Researcher: The target is a transposase IS200-like domain-containing protein from Bacillota. Proteins of this family cut and rejoin single-stranded DNA to move insertion sequences. The binder is a nanobody, and both chains are numbered sequentially from their first residue.

Target: MILPKGVTGYYYAEHDMPPTIDGKQFKQHCFSIMGRNNGQVFGSLEQQIAVNFFNAEVKVFNKHMHILLNVHYPFLAFASFVDFENIDFIDEPELMKQFSPFYKVLGREELIDPLIIKEGTGKIILENDNELNSAELNQIAYWKPKSVGEVIYNFWD

Starting nanobody: QVQLVESGGGLVQPGGSLRLSCAASGFSLSNSYSSWVRQAPGEGFEWVSSIGDNGATEDGDSAKGRFTTSRDDAKNTLYLQMSNLQPEDTGVYYCATVDLDDPDFSAESWGQGTQVTVSS

Where does the nanobody sit?

Modeller: On a patch formed by target helix residues K24 to S32 and G35 to R36, strand residues V41, F42 and A56, and the loop from G43 to E46. It mixes positive charge (K24, K27, R36), polar groups (Q28, S32) and a greasy area around F31, V41 and F42. The binder's CDR3 covers most of it: F105 lies in the greasy area, V98 packs against K27 and F31, L100 against K24, K27 and Q28, and D101 forms a salt bridge with K24. In CDR1, Y33 meets Q28, F31 and S32. In CDR2, E58 pairs with R36 and hydrogen-bonds to S32. Nothing here was tested in a laboratory: the structures and every effect on binding are model predictions.

Researcher: Take two CDR3 edits together: V to P at position 98 and F to Y at position 105. What happens?

Modeller: The pair is predicted to impair binding severely, so the working design stays as it was. V98 had packed on the target's K27 and F31, and F105 on the greasy area; with both edits, the model finds no placement it trusts. Proline's rigidity may disturb the loop, but the pair alone can't say which edit matters.

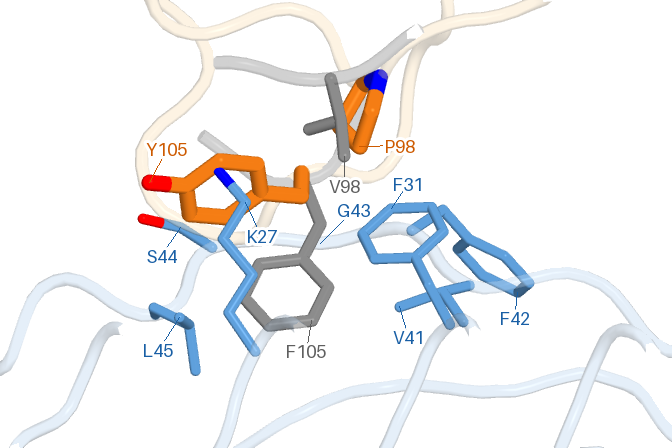
V98P and F105Y laid onto the starting pose, near target residues K27, F31, V41 and F42, with old side chains gray, new ones orange and the target blue. Dashes in these pictures mark polar contacts in a single prediction; a bond that most other predictions lack is treated as absent in the text.

Researcher: Next, D to L at position 101 with D to T at position 104, both in CDR3.

Modeller: A large predicted loss, and neither edit is kept. D101 had a salt bridge with the target's K24, while D104 only grazed K27, G43 and S44. No reliable pose emerges for the double edit. Leucine has no charge to offer K24, which probably contributes, though the two edits aren't separated.

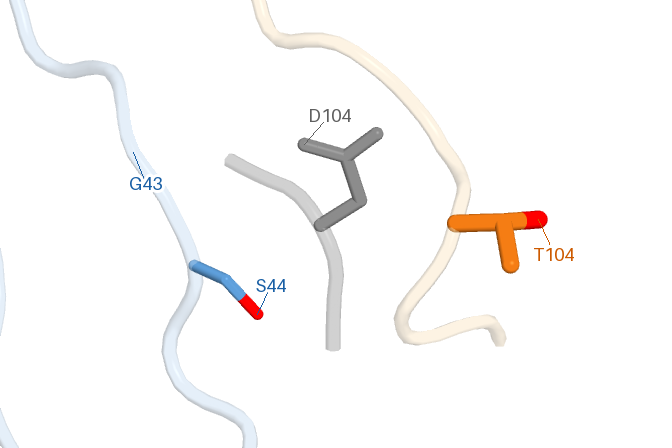
D104T laid onto the earlier pose, beside target residues G43 and S44.

Researcher: And D to H at position 104, by itself?

Modeller: This edit is predicted to improve binding, and H104 joins the working design. Where D104 made only slight contact, the backbone of H104 now hydrogen-bonds to the target's K27, and nearby F105 also reaches C30. Since the new bond comes from the backbone, the contacts don't show what the histidine side chain itself adds.

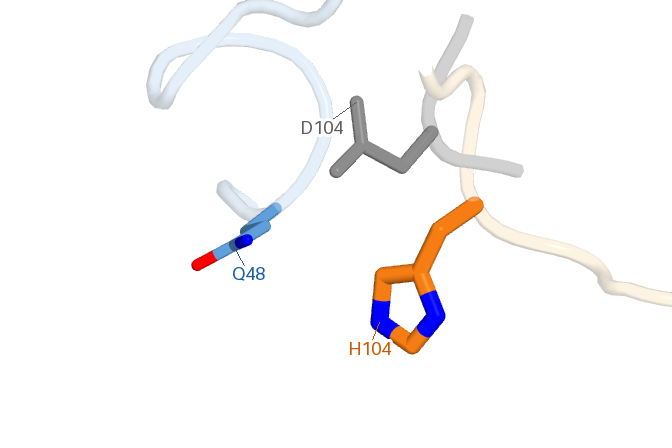
D104H, with the old binder laid onto the new pose, near target residue Q48.

Researcher: Now F to D at position 105, in the middle of CDR3.

Modeller: The design is predicted to bind much worse, so F105 stays. The phenylalanine was packed among the target's F26, K27, C30, F31, V41 and A56, and with aspartate the model no longer settles on a pose. A likely reason is that a small, charged side chain is poorly suited to such greasy surroundings.

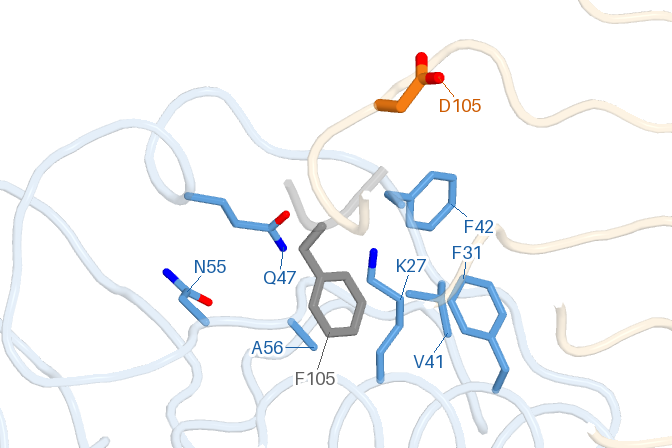
F105D laid onto the earlier pose, among target residues K27, F31, V41, F42 and A56.

Researcher: What about H to Y at position 104?

Modeller: No clear change in binding is predicted, and the working design keeps H104. The backbone hydrogen bond to the target's K27 is there with either residue. That fits the idea that the side chain matters little here, at least between these two.

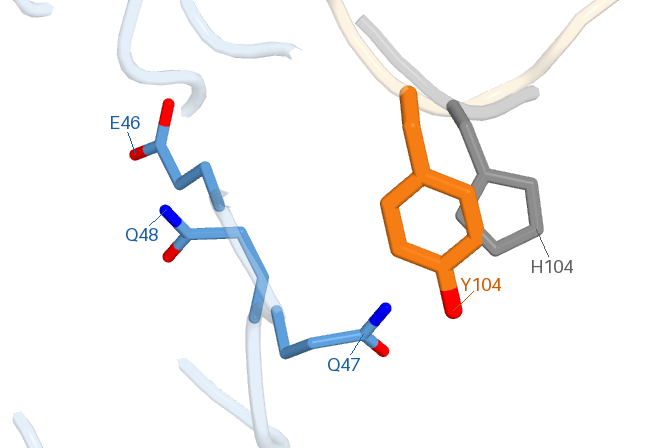
H104Y, near target residues E46, Q47 and Q48.

Researcher: Try two arginines in CDR3: L to R at position 100 and S to R at position 106.

Modeller: Binding is predicted to suffer heavily, and both edits are dropped. L100 had packed on the target's K27 and Q28, and S106 lay lightly against F31 and G43. The double edit yields no dependable pose. Extra positive charge near K24 and K27 may be repelled, but which arginine does the harm is unresolved.

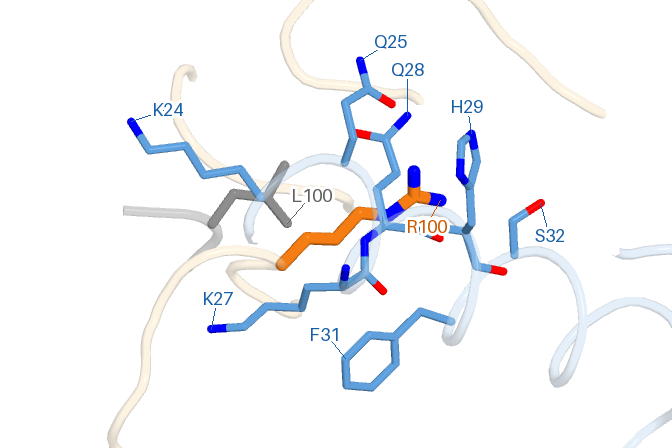
L100R laid onto the earlier pose, near target residues K24, K27, Q28 and F31.

Researcher: S to G at position 106, then, as a single edit?

Modeller: It is predicted to bind about as well as the working design, which keeps S106. Both residues only skim the target's F31 and G43. The serine side chain seems to do little that glycine's absence of one would cost.

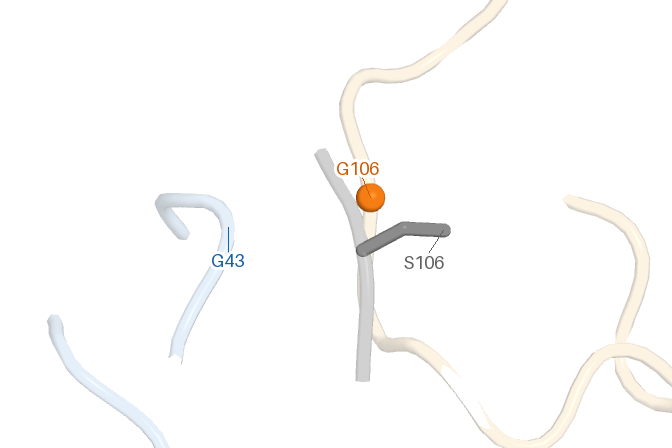
S106G, near target residue G43.

Researcher: Moving to CDR2, how does G to F at position 52 fare?

Modeller: A predicted gain, so F52 enters the working design alongside H104. G52 had hardly met the target; F52 packs on Q28. Its neighbor D53 now packs on Q28 too and hydrogen-bonds to it through both backbone and side chain. The larger aromatic ring probably fills space that glycine left open.

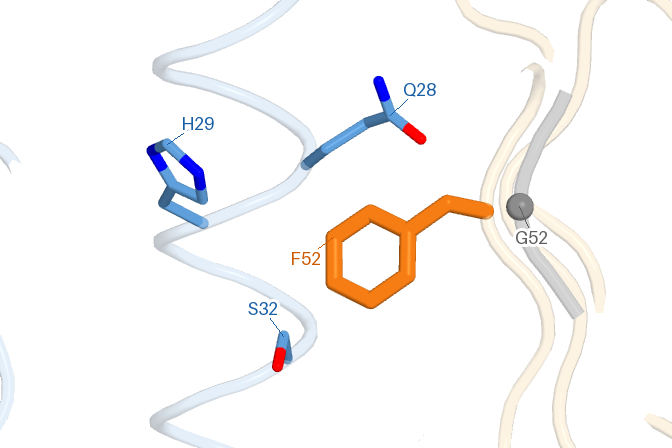
G52F, near target residues Q28, H29 and S32.

Researcher: That neighbor is the next edit: D to N at position 53.

Modeller: Predicted binding is essentially unchanged, and D53 remains. N53 keeps the whole set of contacts with the target's Q28: the packing, the backbone hydrogen bond and the side-chain one. Q28 is uncharged, so a polar side chain of this size seems to be enough without a negative charge.

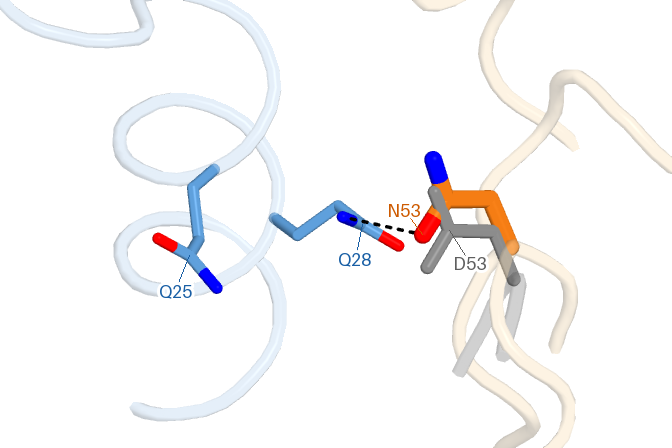
D53N, near target residues Q25 and Q28.

Researcher: Back to position 52, with F to S.

Modeller: This edit is predicted to impair binding greatly, and F52 is retained. Serine only brushes the target's Q28, and D53 loses its packing and both hydrogen bonds there as well. A small polar side chain probably can't replace the ring's bulk.

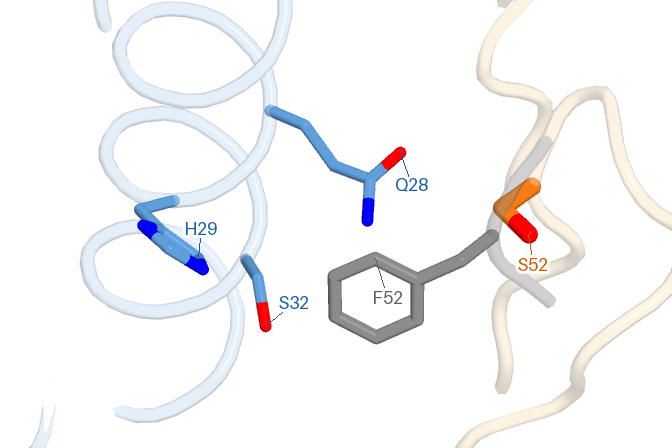
F52S, near target residues Q28, H29 and S32.

Researcher: V to G at position 98, where CDR3 begins its run along the target?

Modeller: The predicted loss is large, and V98 stays. Valine packs on the target's K27 and F31; with glycine, the model has no pose it can stand behind. Glycine offers no side chain for that packing and also makes the loop more flexible, either of which could explain the result.

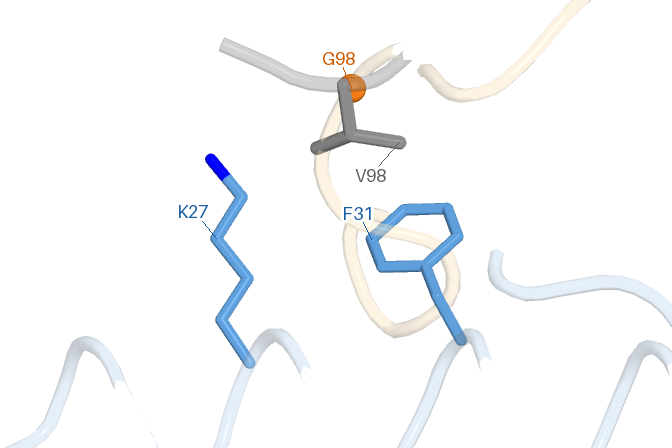
V98G laid onto the earlier pose, near target residues K27 and F31.

Researcher: Two more arginines: Y to R at position 33 in CDR1, and H to R at position 104 in CDR3.

Modeller: Much worse binding is predicted, and the working design is unchanged. Y33 packs on the target's Q28, F31 and S32, while H104 supplies the backbone hydrogen bond to K27. With both replaced, no convincing pose is found. Added positive charge close to K27 is a plausible cause, but the edits were only tried together.

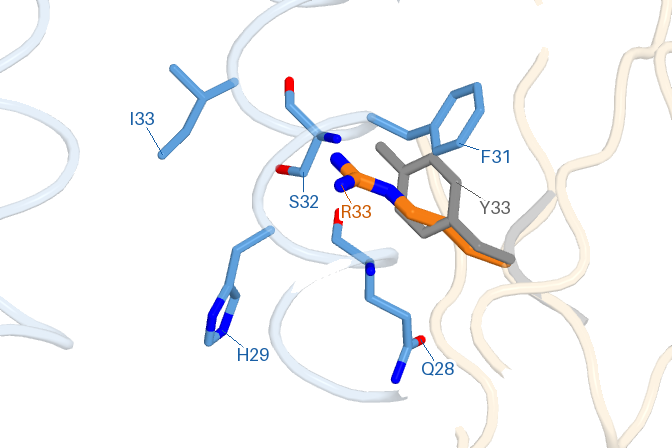
Y33R laid onto the earlier pose, near target residues Q28, F31 and S32.

Researcher: And Y to K at position 33 combined with D to N at position 99?

Modeller: Again the design is predicted to bind far worse, and neither edit is adopted. The tyrosine's packing is at stake, along with the backbone hydrogen bond from D99 to the target's K27, and the modelled pose can't be trusted. The pair gives K27 a new positive neighbor and removes a negative one, which may be unfavorable. The share of each edit is unknown.

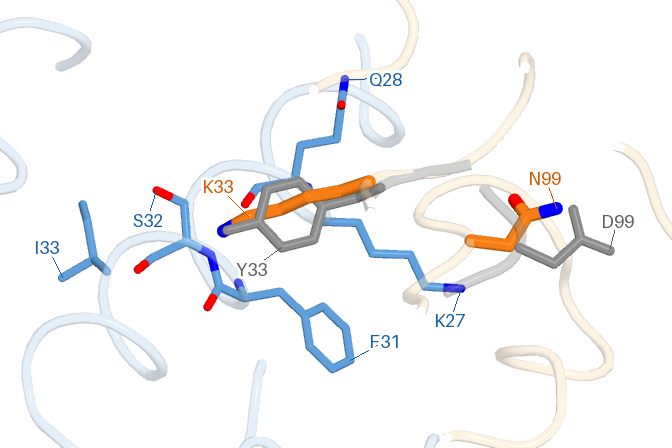
Y33K and D99N laid onto the earlier pose, near target residues K27, Q28, F31 and S32.

Researcher: Consider two conservative edits: Y to F at position 33 and E to D at position 58 in CDR2.

Modeller: Together they are predicted to improve binding, so F33 and D58 join H104 and F52 in the working design. F33 packs on the same Q28, F31 and S32 of the target, and D58 keeps both the hydrogen bond to S32 and the salt bridge with R36. Elsewhere, F52 reaches H29, and F105 gains L45 and F31 but gives up F26. The direct contacts are unchanged, so they don't explain the gain or show which edit brings it.

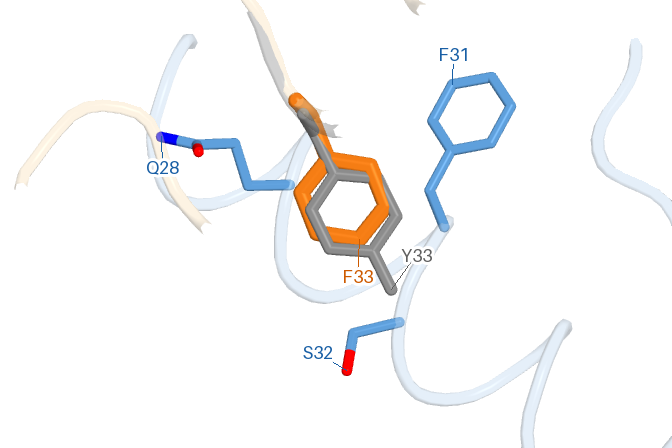
Y33F, near target residues Q28, F31 and S32.

Researcher: What does F to G at position 52 do in this design?

Modeller: It is predicted to impair binding, and F52 is kept. The ring's packing on the target's Q28, H29 and S32 disappears. D53 loses its side-chain hydrogen bond and packing on Q28, and D58 its bond to S32. A new backbone hydrogen bond from W47 to N38 and renewed F105 contact with F26 evidently don't make up for this. Lost bulk is the likely reason.

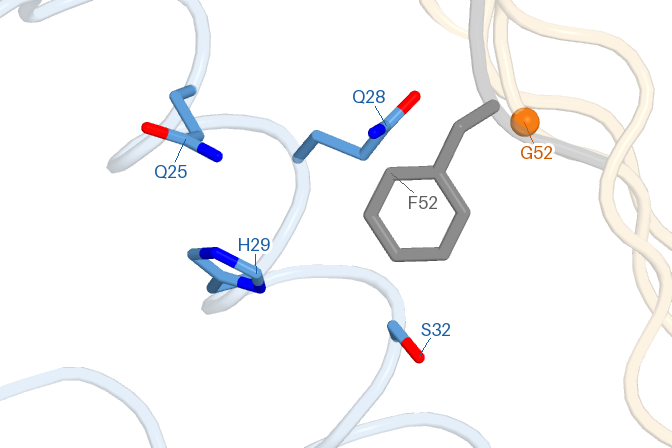
F52G, near target residues Q25, Q28, H29 and S32.

Researcher: F to Y at position 105, now on its own?

Modeller: Predicted binding is about the same, and F105 stays. Tyrosine still packs on the target's F31, V41, F42, G43 and L45. It loses K27, A56 and the backbone bond to G43, but adds S44 contact and a side-chain hydrogen bond to the backbone of L45. These changes may roughly cancel. The result also shifts suspicion for the first pair toward V98P, although the working design has changed since.

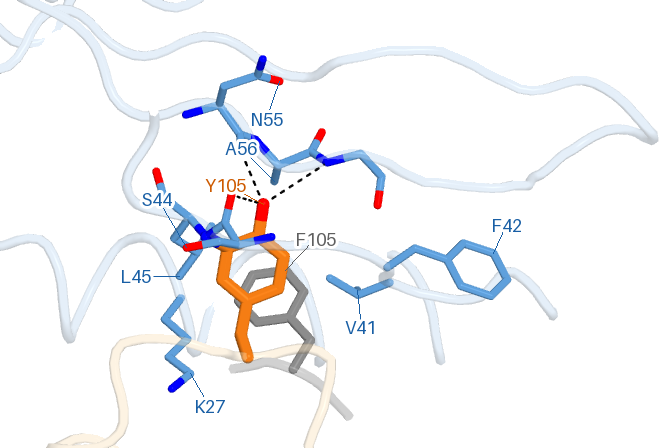
F105Y, near target residues K27, V41, F42, S44, L45 and A56.

Researcher: Next, two aromatic residues in CDR2: D to Y at position 53 and D to W at position 59.

Modeller: A predicted loss, so both aspartates remain. D53 had side-chain hydrogen bonds to the target's Q25 and Q28; Y53 lacks them, though it packs on K24 and Q28 and keeps the backbone bond to Q28. W59 loses the faint contact D59 had with R36. F52 also drops H29, and D58 its bond to S32. Bulk at position 53 may be a poor trade for those polar contacts, but the pair leaves that uncertain.

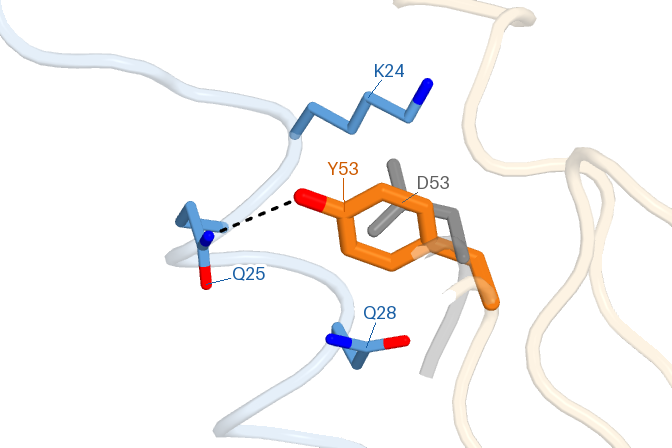
D53Y, near target residues K24, Q25 and Q28.

Researcher: And D to Y at position 59 alone?

Modeller: No real difference in binding is predicted, and D59 stays. The backbone of Y59 gains a hydrogen bond to the target's R36, while D58 loses its bond to S32. One gained and one lost may balance out.

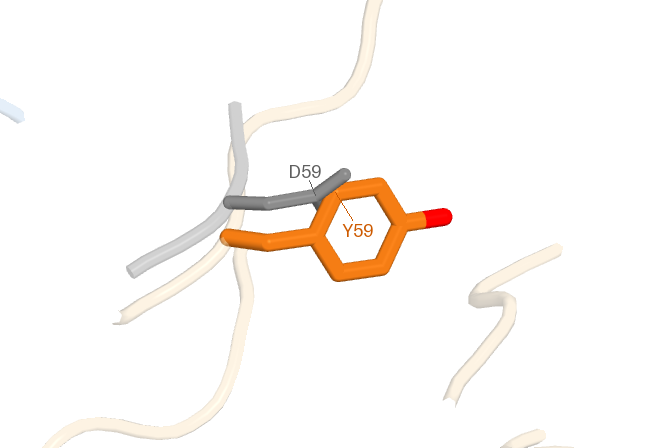
D59Y, at a position where no target residue is close enough to be drawn.

Researcher: So which design is the overall best?

Modeller: The one with four edits from the start: Y33F, G52F, E58D and D104H. It is predicted to bind far better than the starting nanobody, with moderate confidence in the modelled interface.

Final nanobody: QVQLVESGGGLVQPGGSLRLSCAASGFSLSNSFSSWVRQAPGEGFEWVSSIFDNGATDDGDSAKGRFTTSRDDAKNTLYLQMSNLQPEDTGVYYCATVDLDDPHFSAESWGQGTQVTVSS

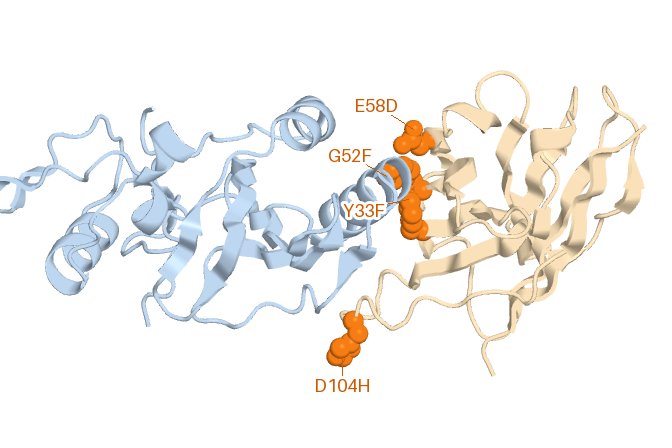
The whole final complex, with the target pale blue, the binder pale orange and the side chains that differ from the start as orange spheres.

Researcher: What does this target want from a binder?

Modeller: The predictions favor a greasy CDR3 core. Position 105 needs a large aromatic: F and Y do about equally well, and D fares badly. Position 98 favors V, since G alone is costly and P fails in a pair. L100 suits its place beside K24 and Q28, though the evidence against R there comes from a pair.

Around that core, the helix seems to want aromatic bulk at positions 33 and 52. F52 is the clearer case, as G and S are both predicted to be worse. At 33, Y and F both work, while R and K appear only in failed pairs.

Acidic residues suit the positive spots: D101 faces K24, and E or D at 58 pairs with R36. Replacing D101 with L failed, but only alongside another edit. At 53, D or N can hydrogen-bond to Q28, and Y looks less suitable, again from a pair.

Some positions are forgiving. H and Y are equivalent at 104, G is tolerated at 106, and Y at 59. What to avoid is a charge in the greasy area, lost bulk at 52 or 98, and, more tentatively, added positive charge near K24 and K27.